A surface made of short loops and the exposed face of a helix poses an awkward chemical problem for a binder. Its few nonpolar side chains lie among carboxylates, lysines and open backbone groups, all of which must give up water when another protein covers them. The site considered here, on a DUF302 domain-containing protein, is of this kind, and the binder is a helical minibinder of 93 residues. Nothing has been tested at the bench, so all structures and all effects on binding are a model's predictions.

The target sequence, which may be one domain of the protein, is: MTPYGFTKVLAMPFETVKDLVVKALEKEGFGILTEIDVREKFKEKLGIDFKKYVILGACNPPYAHKAILAEEDIGLLLPCNVIVYEKDQGTALAIIRPKVAMQMVKNEILGNLAEDVEAKLEKVFSSIV

The starting design is: GLEEGIREYIKVARELIEGVESEEDYEKAKANIRLLRDEMDDAFKKKYDELEREGKLDSEELEELRRAGKKFYKAHSKAIKLLKRKRREIRRR

Folding the sequences together gives this model.
């Protein structure tokens, strides 16, 4: 459990959870702009074996456009990260909570956008059971 | 099916863990249990994909798949805990 994200463990394979979250994100208007295969990177850069762990950068373009117009530096907190990784008990899914991530940002427009985005991400998160 | 696969997993994982007498044995058992998990993960993924293609993601078959998944990952988690306990015992010698 972490205060800055929605988190749970599902009794499903990594690949199934990853596919489900990508499809659920697309239904809510989020495309995957970046994908970091952490296991592959650790093997390539460090020569070590690691568990399956992926970081997905999810973006809803209309909301991202409005956010950057409201504050150009907000790109430091974008895109919305979603992570999927193996656990002994199944597969962990975690999705950033934009409201918490933007608590240190004193911009009312961004606060309102973060509320809308978080509602969509919570819907995505809850749909994967 | 998946239930038979889970029973076979439990049997083989237990045998692998019981055979651990050294750090090298531990690493080999860990790798082999990993391969067994990968096989089960593939089986679960294939069944999920089949149900999706058949439009059965709100069926009793999906619920059975979910229950089997819970059973398997509980067994896998227990196997990993036992394996780590064996390593700790070896390191105390």
């Amino acid at each position: 459990m972490t205060p800055y994200g929605f988190t749970k463990v599902l009794a499903m394979p990594f690949e199934t959870v990853k596919d489900l979250v990508v499809k659920a994100l697309e239904k809510e208007g989020f495309g995957i702009l970046t994908e970091i295969d952490v296991r592959e990177k650790f093997k390539e850069k460090l020569g070590i074996d690691f568990k399956k762990y992926v970081i997905l950068g999810a973006c809803n373009p209309p909301y991202a456009h409005k956010a950057i117009l409201a504050e150009e530096d907000i790109g430091l907190l974008l895109p919305c990260n979603v992570i999927v990784y193996e656990k002994d008990q199944g597969t962990a899914l975690a999705i950033i909570r934009p409201k918490v991530a933007m608590q240190m940002v004193k911009n009312e427009i961004l606060g309102n956008l973060a509320e809308d985005v978080e509602a969509k991400l919570e819907k995505v998160f809850s749909s994967i059971v | 099916g998946l239930e038979e696969g889970i029973r076979e997993y439990i049997k083989v994982a237990r045998e692998l863990i019981e055979g651990v007498e050294s750090e090298e044995d531990y690493e080999k058992a860990k790798a082999n249990i990993r391969l067994l998990r990968d096989e089960m993960d593939d089986a679960f993924k294939k069944k999920y994909d089949e149900l999706e293609r058949e439009g059965k993601l709100d069926s009793e078959e999906l619920e059975e798949l979910r229950r089997a998944g819970k059973k398997f990952y509980k067994a896998h988690s227990k196997a990993i805990k036992l394996l780590k306990r064996k390593r700790r015992e070896i390191r105390r010698r």

The binder meets the target with its second and third helices. On helix 2, R37 hydrogen-bonds to the backbone of target K87 and G90, D41 and F44 rest on target P13, and Y48 lies against target T16 and L20. Binder R34, K45 and E52 form salt bridges with target E86, D19 and K23, respectively. Helix 3 runs past target V129, A11 and M12 to the loop from D88 to G90. Each mutant is made from, and compared with, the best design so far.

The first mutant, Y73Q in helix 3, is predicted to weaken binding severely. The tyrosine spans two target loops, touching A11 and M12 in one and Q89 and G90 in the other, and with glutamine the binder cannot be placed reliably. A smaller, flexible amide probably cannot replace the broad face of the ring.

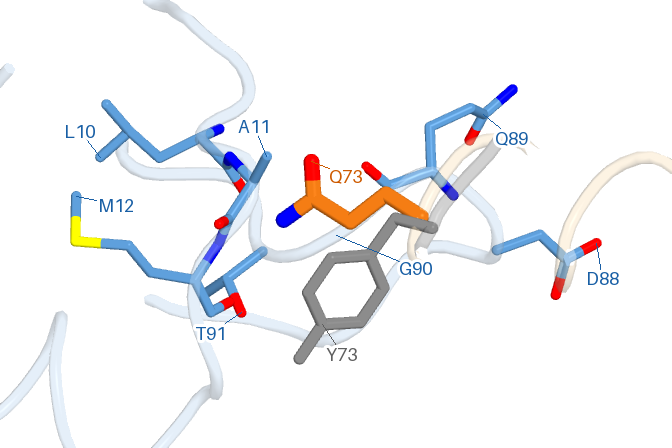
Y73Q overlaid on the earlier pose, with the old side chain in gray, the new one in orange, and target residues including A11, M12, Q89 and G90 in blue. Here and below, any dashes link polar atoms that lie close in one sampled model; some don't hold up in repeat predictions, and the text doesn't count them.

I80R, further along helix 3, gives a far poorer predicted binder. Isoleucine rests against target D88, so arginine might seem to offer a salt bridge, yet no dependable complex emerges. The position may need compact packing more than a complementary charge, and the starting design is retained.

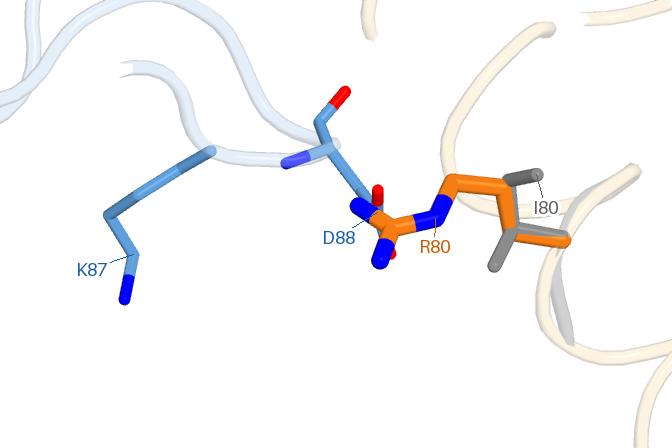
I80R superimposed on the earlier pose, beside target K87 and D88.

In helix 2, K45Y is predicted to improve binding greatly. The lysine lies against target E15 and pairs with D19. Tyrosine keeps the E15 contact, replaces the salt bridge with a hydrogen bond to D19 and also covers T16, while binder Y48 gains contact with D19. An exposed salt bridge often yields little once desolvation is paid for, so a ring that covers more of the target helix is plausibly the better bargain. K45Y is carried forward.

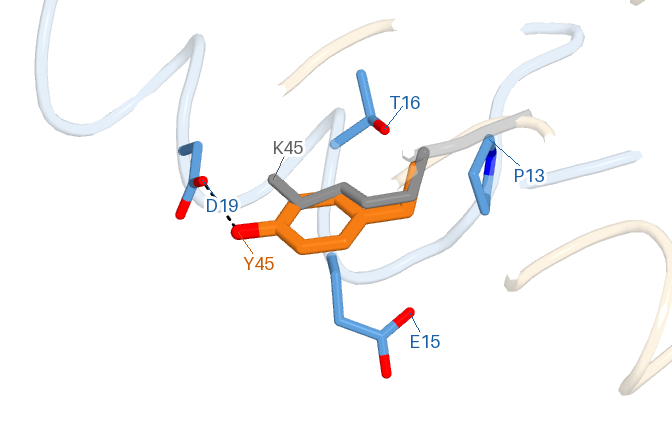
K45Y with target P13, E15, T16 and D19.

R66P, in helix 3, is predicted to be neutral. Arginine touches target M12 and V129 and hydrogen-bonds to the V129 backbone. Proline keeps only the M12 contact, while binder L57 newly meets target K23. Either the bond to V129 is worth little or the new contact offsets its loss. The mutation is not adopted.

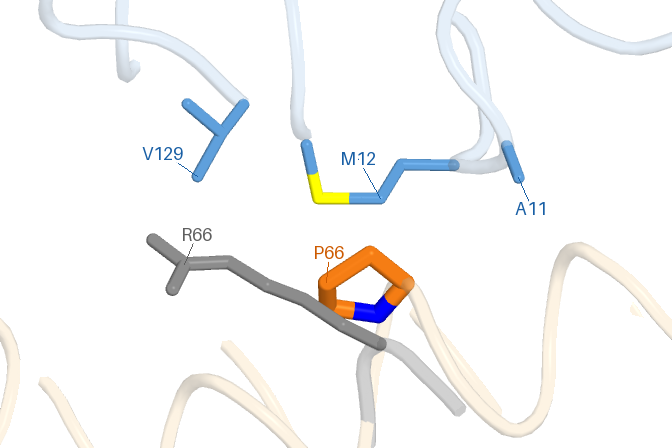
R66P with target A11, M12 and V129.

Together, D41S in helix 2 and G69L in helix 3 are predicted to impair binding greatly. Serine scarcely reaches target P13, on which the aspartate rested, while leucine presses on P13 from a position where glycine only grazed target A11. The binder shifts, its F44 leaves P13, and its R37 loses both backbone hydrogen bonds. The leucine may act as a wedge, although its effect cannot be separated from that of the serine.

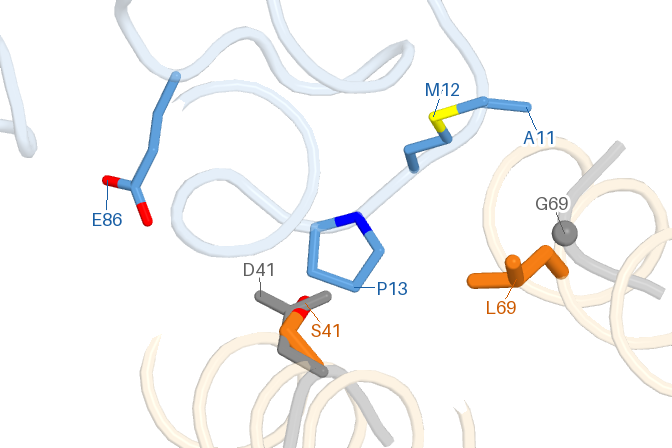
D41S and G69L with target A11, M12, P13 and E86.

The mutant combining R37F, D41A, G69S and I80K is a much poorer predicted binder. It has no trustworthy pose, so only the former contacts can guide interpretation. Phenylalanine cannot donate the hydrogen bonds that arginine makes to target K87 and G90, alanine offers less surface to target P13, and lysine replaces the branched side chain on target D88. Any of these changes, or the serine near target A11, could contribute.

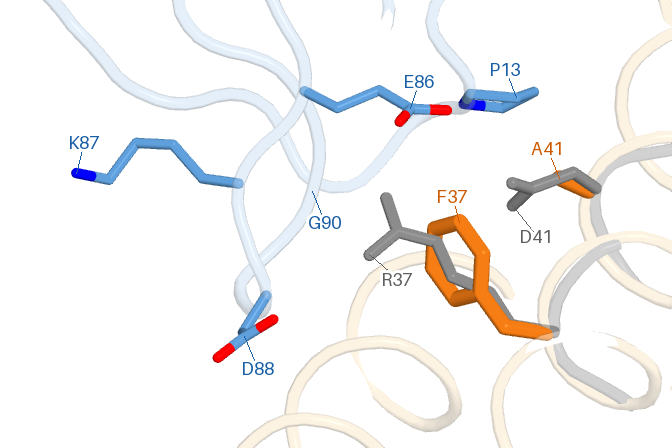
R37F and D41A laid onto the earlier pose, with target P13, E86, K87 and G90.

Pairing Y45F with H76Y is predicted to be strongly deleterious. Phenylalanine lacks the hydroxyl through which binder Y45 bonds to target D19, and tyrosine puts a larger ring where histidine meets target D88. The model finds no convincing arrangement for the complex, leaving open whether the lost bond or the added bulk matters more.

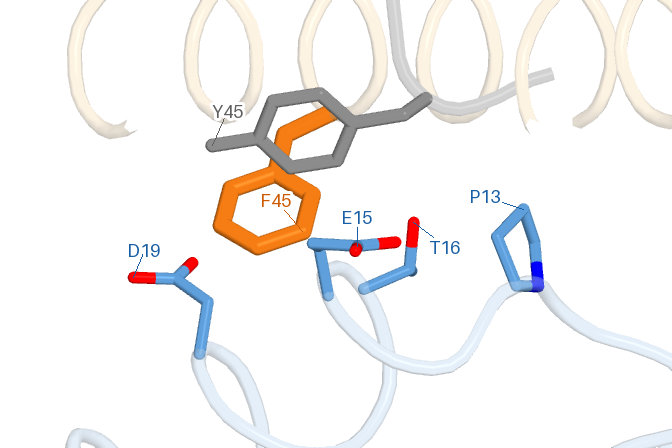
Y45F with target P13, E15, T16 and D19.

Y48H, R66F, K70Q and I80H in combination are predicted to weaken binding sharply. The original residues cover much of the site: Y48 lies on target T16, D19 and L20, R66 on M12 and V129, K70 on A11, and I80 on D88. With all of them altered, the placement of the binder becomes uncertain, and no single mutation can be blamed.

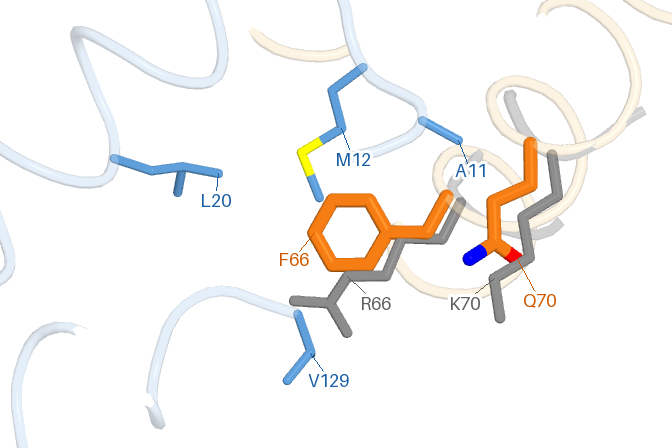
R66F and K70Q overlaid on the earlier pose, with target A11, M12, L20 and V129.

D41F with Y48V, both in helix 2, yields a far poorer predicted binder. Phenylalanine brings a large ring to the place where aspartate meets target P13, whereas valine is probably too short to span target T16, D19 and L20 as tyrosine does. Crowding at one position and a gap at the other are both plausible, but there is no reliable structure to confirm either.

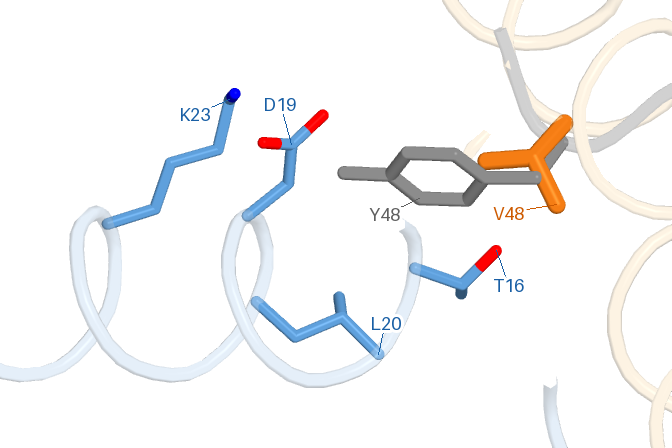
Y48V superimposed on the earlier pose, with target T16, D19, L20 and K23.

When Y48H accompanies R66Y, the pair is predicted to impair binding severely. Histidine offers the target helix a smaller, more polar ring, and tyrosine replaces the arginine that reaches target M12 and V129. Again no pose is well supported. Since position 66 tolerates proline, suspicion falls on the loss of binder Y48, though an aromatic residue at 66 may carry its own cost.

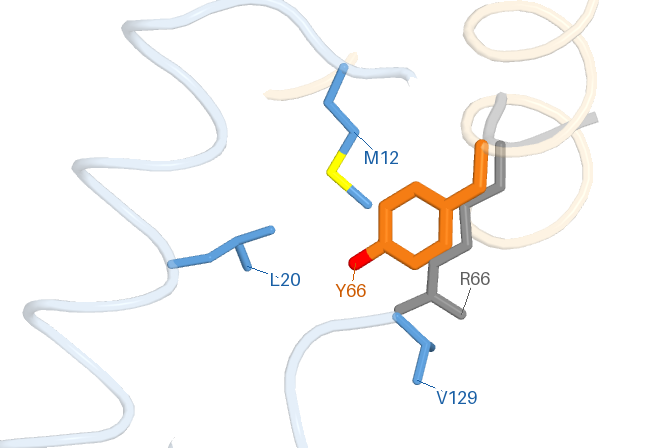
R66Y laid onto the earlier pose, with target M12, L20 and V129.

R66K and G69I, both in helix 3, are together predicted to be highly deleterious. Lysine keeps the bond to the backbone of target V129 but loses arginine's packing on M12 and V129, and isoleucine reaches target P13. Packing against target D19 passes from binder Y48 to Y45, and binder R37 loses its bonds to target K87 and G90. The same bonds vanish in the mutant containing G69L, which suggests that bulk at position 69 levers helix 2 away from that loop.

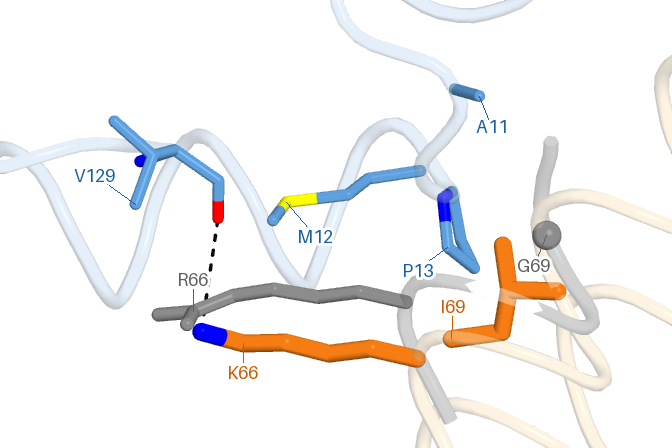
R66K and G69I with target A11, M12, P13 and V129.

A mutant bearing R37K, Y73H, H76K and I80M is predicted to weaken binding drastically. All four positions face the same target loop: R37 bonds to the backbone of K87 and G90, Y73 covers Q89 and G90 as well as A11 and M12 nearby, and H76 and I80 rest on D88. The mutant cannot be positioned with any certainty, perhaps because its hold on that loop loosens at several points at once. The best design so far still carries only K45Y.

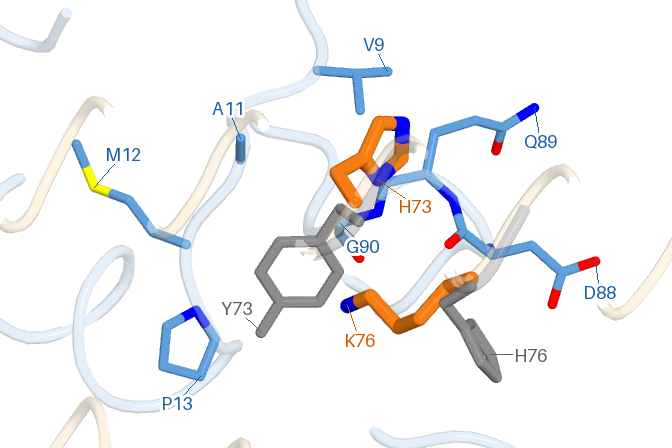
Y73H and H76K overlaid on the earlier pose, with target A11, M12, D88, Q89 and G90.

R66K combined with D49K, in helix 2, is predicted to strengthen binding. Here K66 keeps both the contact with target M12 and the backbone bond to V129, giving up only the packing on V129. Binder D49 has no lasting target contact, and the lysine that replaces it sits near the like charge of target K23. These contacts do not explain the gain. Both mutations are carried forward.

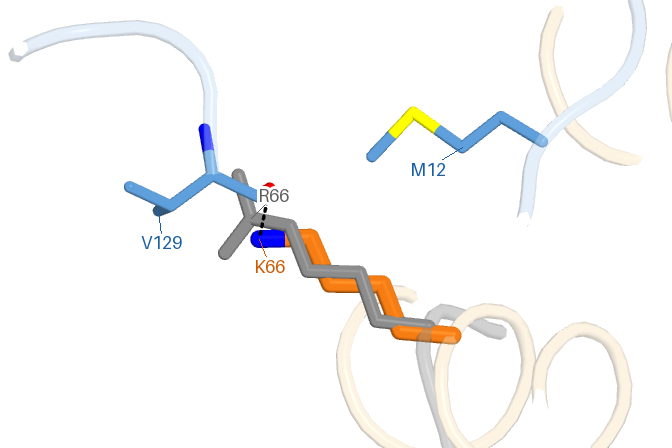
R66K with target M12 and V129.

K30Y, F44M, D58E and S77A together give a better predicted binder. Alanine settles against target D88 and Q89, which serine only brushed, and methionine takes over from phenylalanine on target P13. Binder positions 30, in helix 2, and 58, in a loop, make no persistent target contact before or after. Closer packing by a small, helix-favoring residue at 77 is a plausible cause, but its contribution is not isolated. All four mutations are retained.

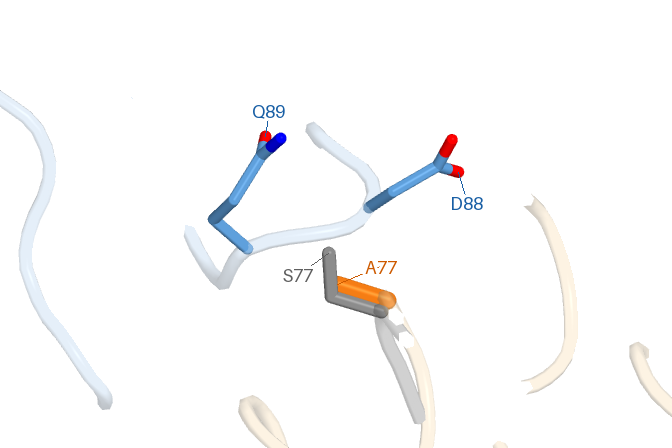
S77A with target D88 and Q89.

R37E with A77K is predicted to impair binding greatly. Glutamate cannot donate arginine's hydrogen bonds to the backbone of target K87 and G90, and it places a negative charge near target E86. Lysine still touches target D88 and Q89, as alanine does. The change at 37 is therefore the likelier cause, although the longer side chain at 77 may add to the cost.

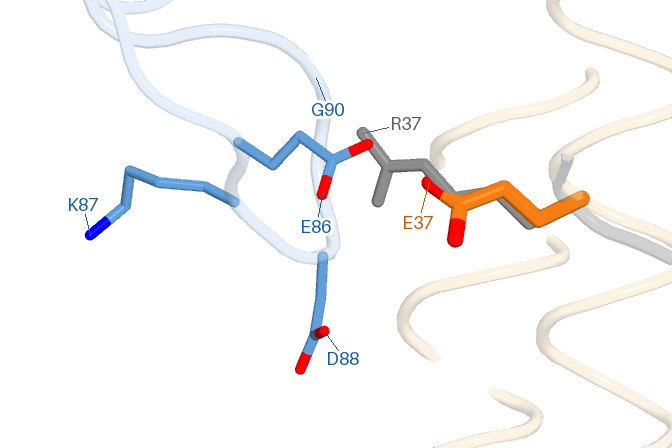
R37E with target E86, K87, D88 and G90.

Y73M is predicted to be deleterious. Methionine still meets target A11, M12, Q89 and G90, but lacks the hydrogen bond that tyrosine makes to the M12 backbone in the best design so far. Together with the glutamine result, this suggests that the position benefits from both a broad packing surface and a well-placed hydroxyl. Tyrosine is kept.

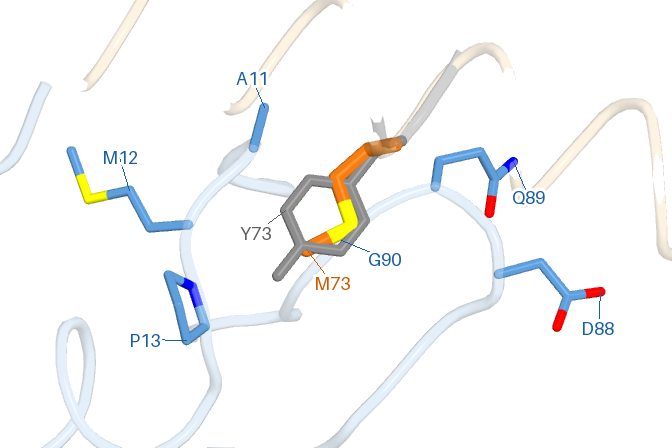
Y73M with target A11, M12, Q89 and G90.

The best design overall carries K30Y, F44M, K45Y, D49K, D58E, R66K and S77A. It is a far better predicted binder than the starting design, and its interface is modelled with confidence.

Its sequence is: GLEEGIREYIKVARELIEGVESEEDYEKAYANIRLLRDEMDDAMYKKYKELEREGKLESEELEELKRAGKKFYKAHAKAIKLLKRKRREIRRR

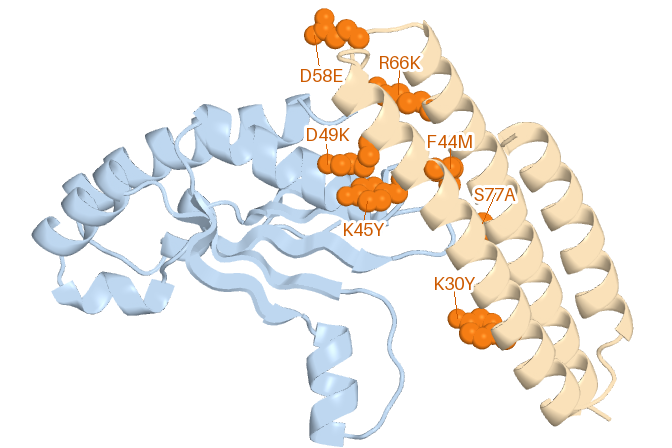
The whole final complex, with the target in pale blue, the binder in pale orange, and the side chains that differ from the start as orange spheres.

For this target, the predictions favor tyrosines that combine packing with hydrogen bonding. Binder Y45 and Y48 cover the target helix at E15, T16, D19 and L20, with Y48 supplying the bond to D19 in the final design, while Y73 bridges the two target loops and bonds to the M12 backbone. They also favor arginine at 37 for the backbone of target K87 and G90, and histidine, alanine and isoleucine at 76, 77 and 80 around target D88. Target P13 is met by aspartate at 41 and by methionine or phenylalanine at 44, and position 66 accepts arginine, lysine or proline.

The predictions argue against bulk at binder position 69, a negative charge at 37, smaller replacements for the tyrosines, and a long basic side chain at 80, despite the neighboring target carboxylate. Only positions 45, 66, 73 and 80 are probed by single mutations, so the other preferences are inferred from combinations and are less certain.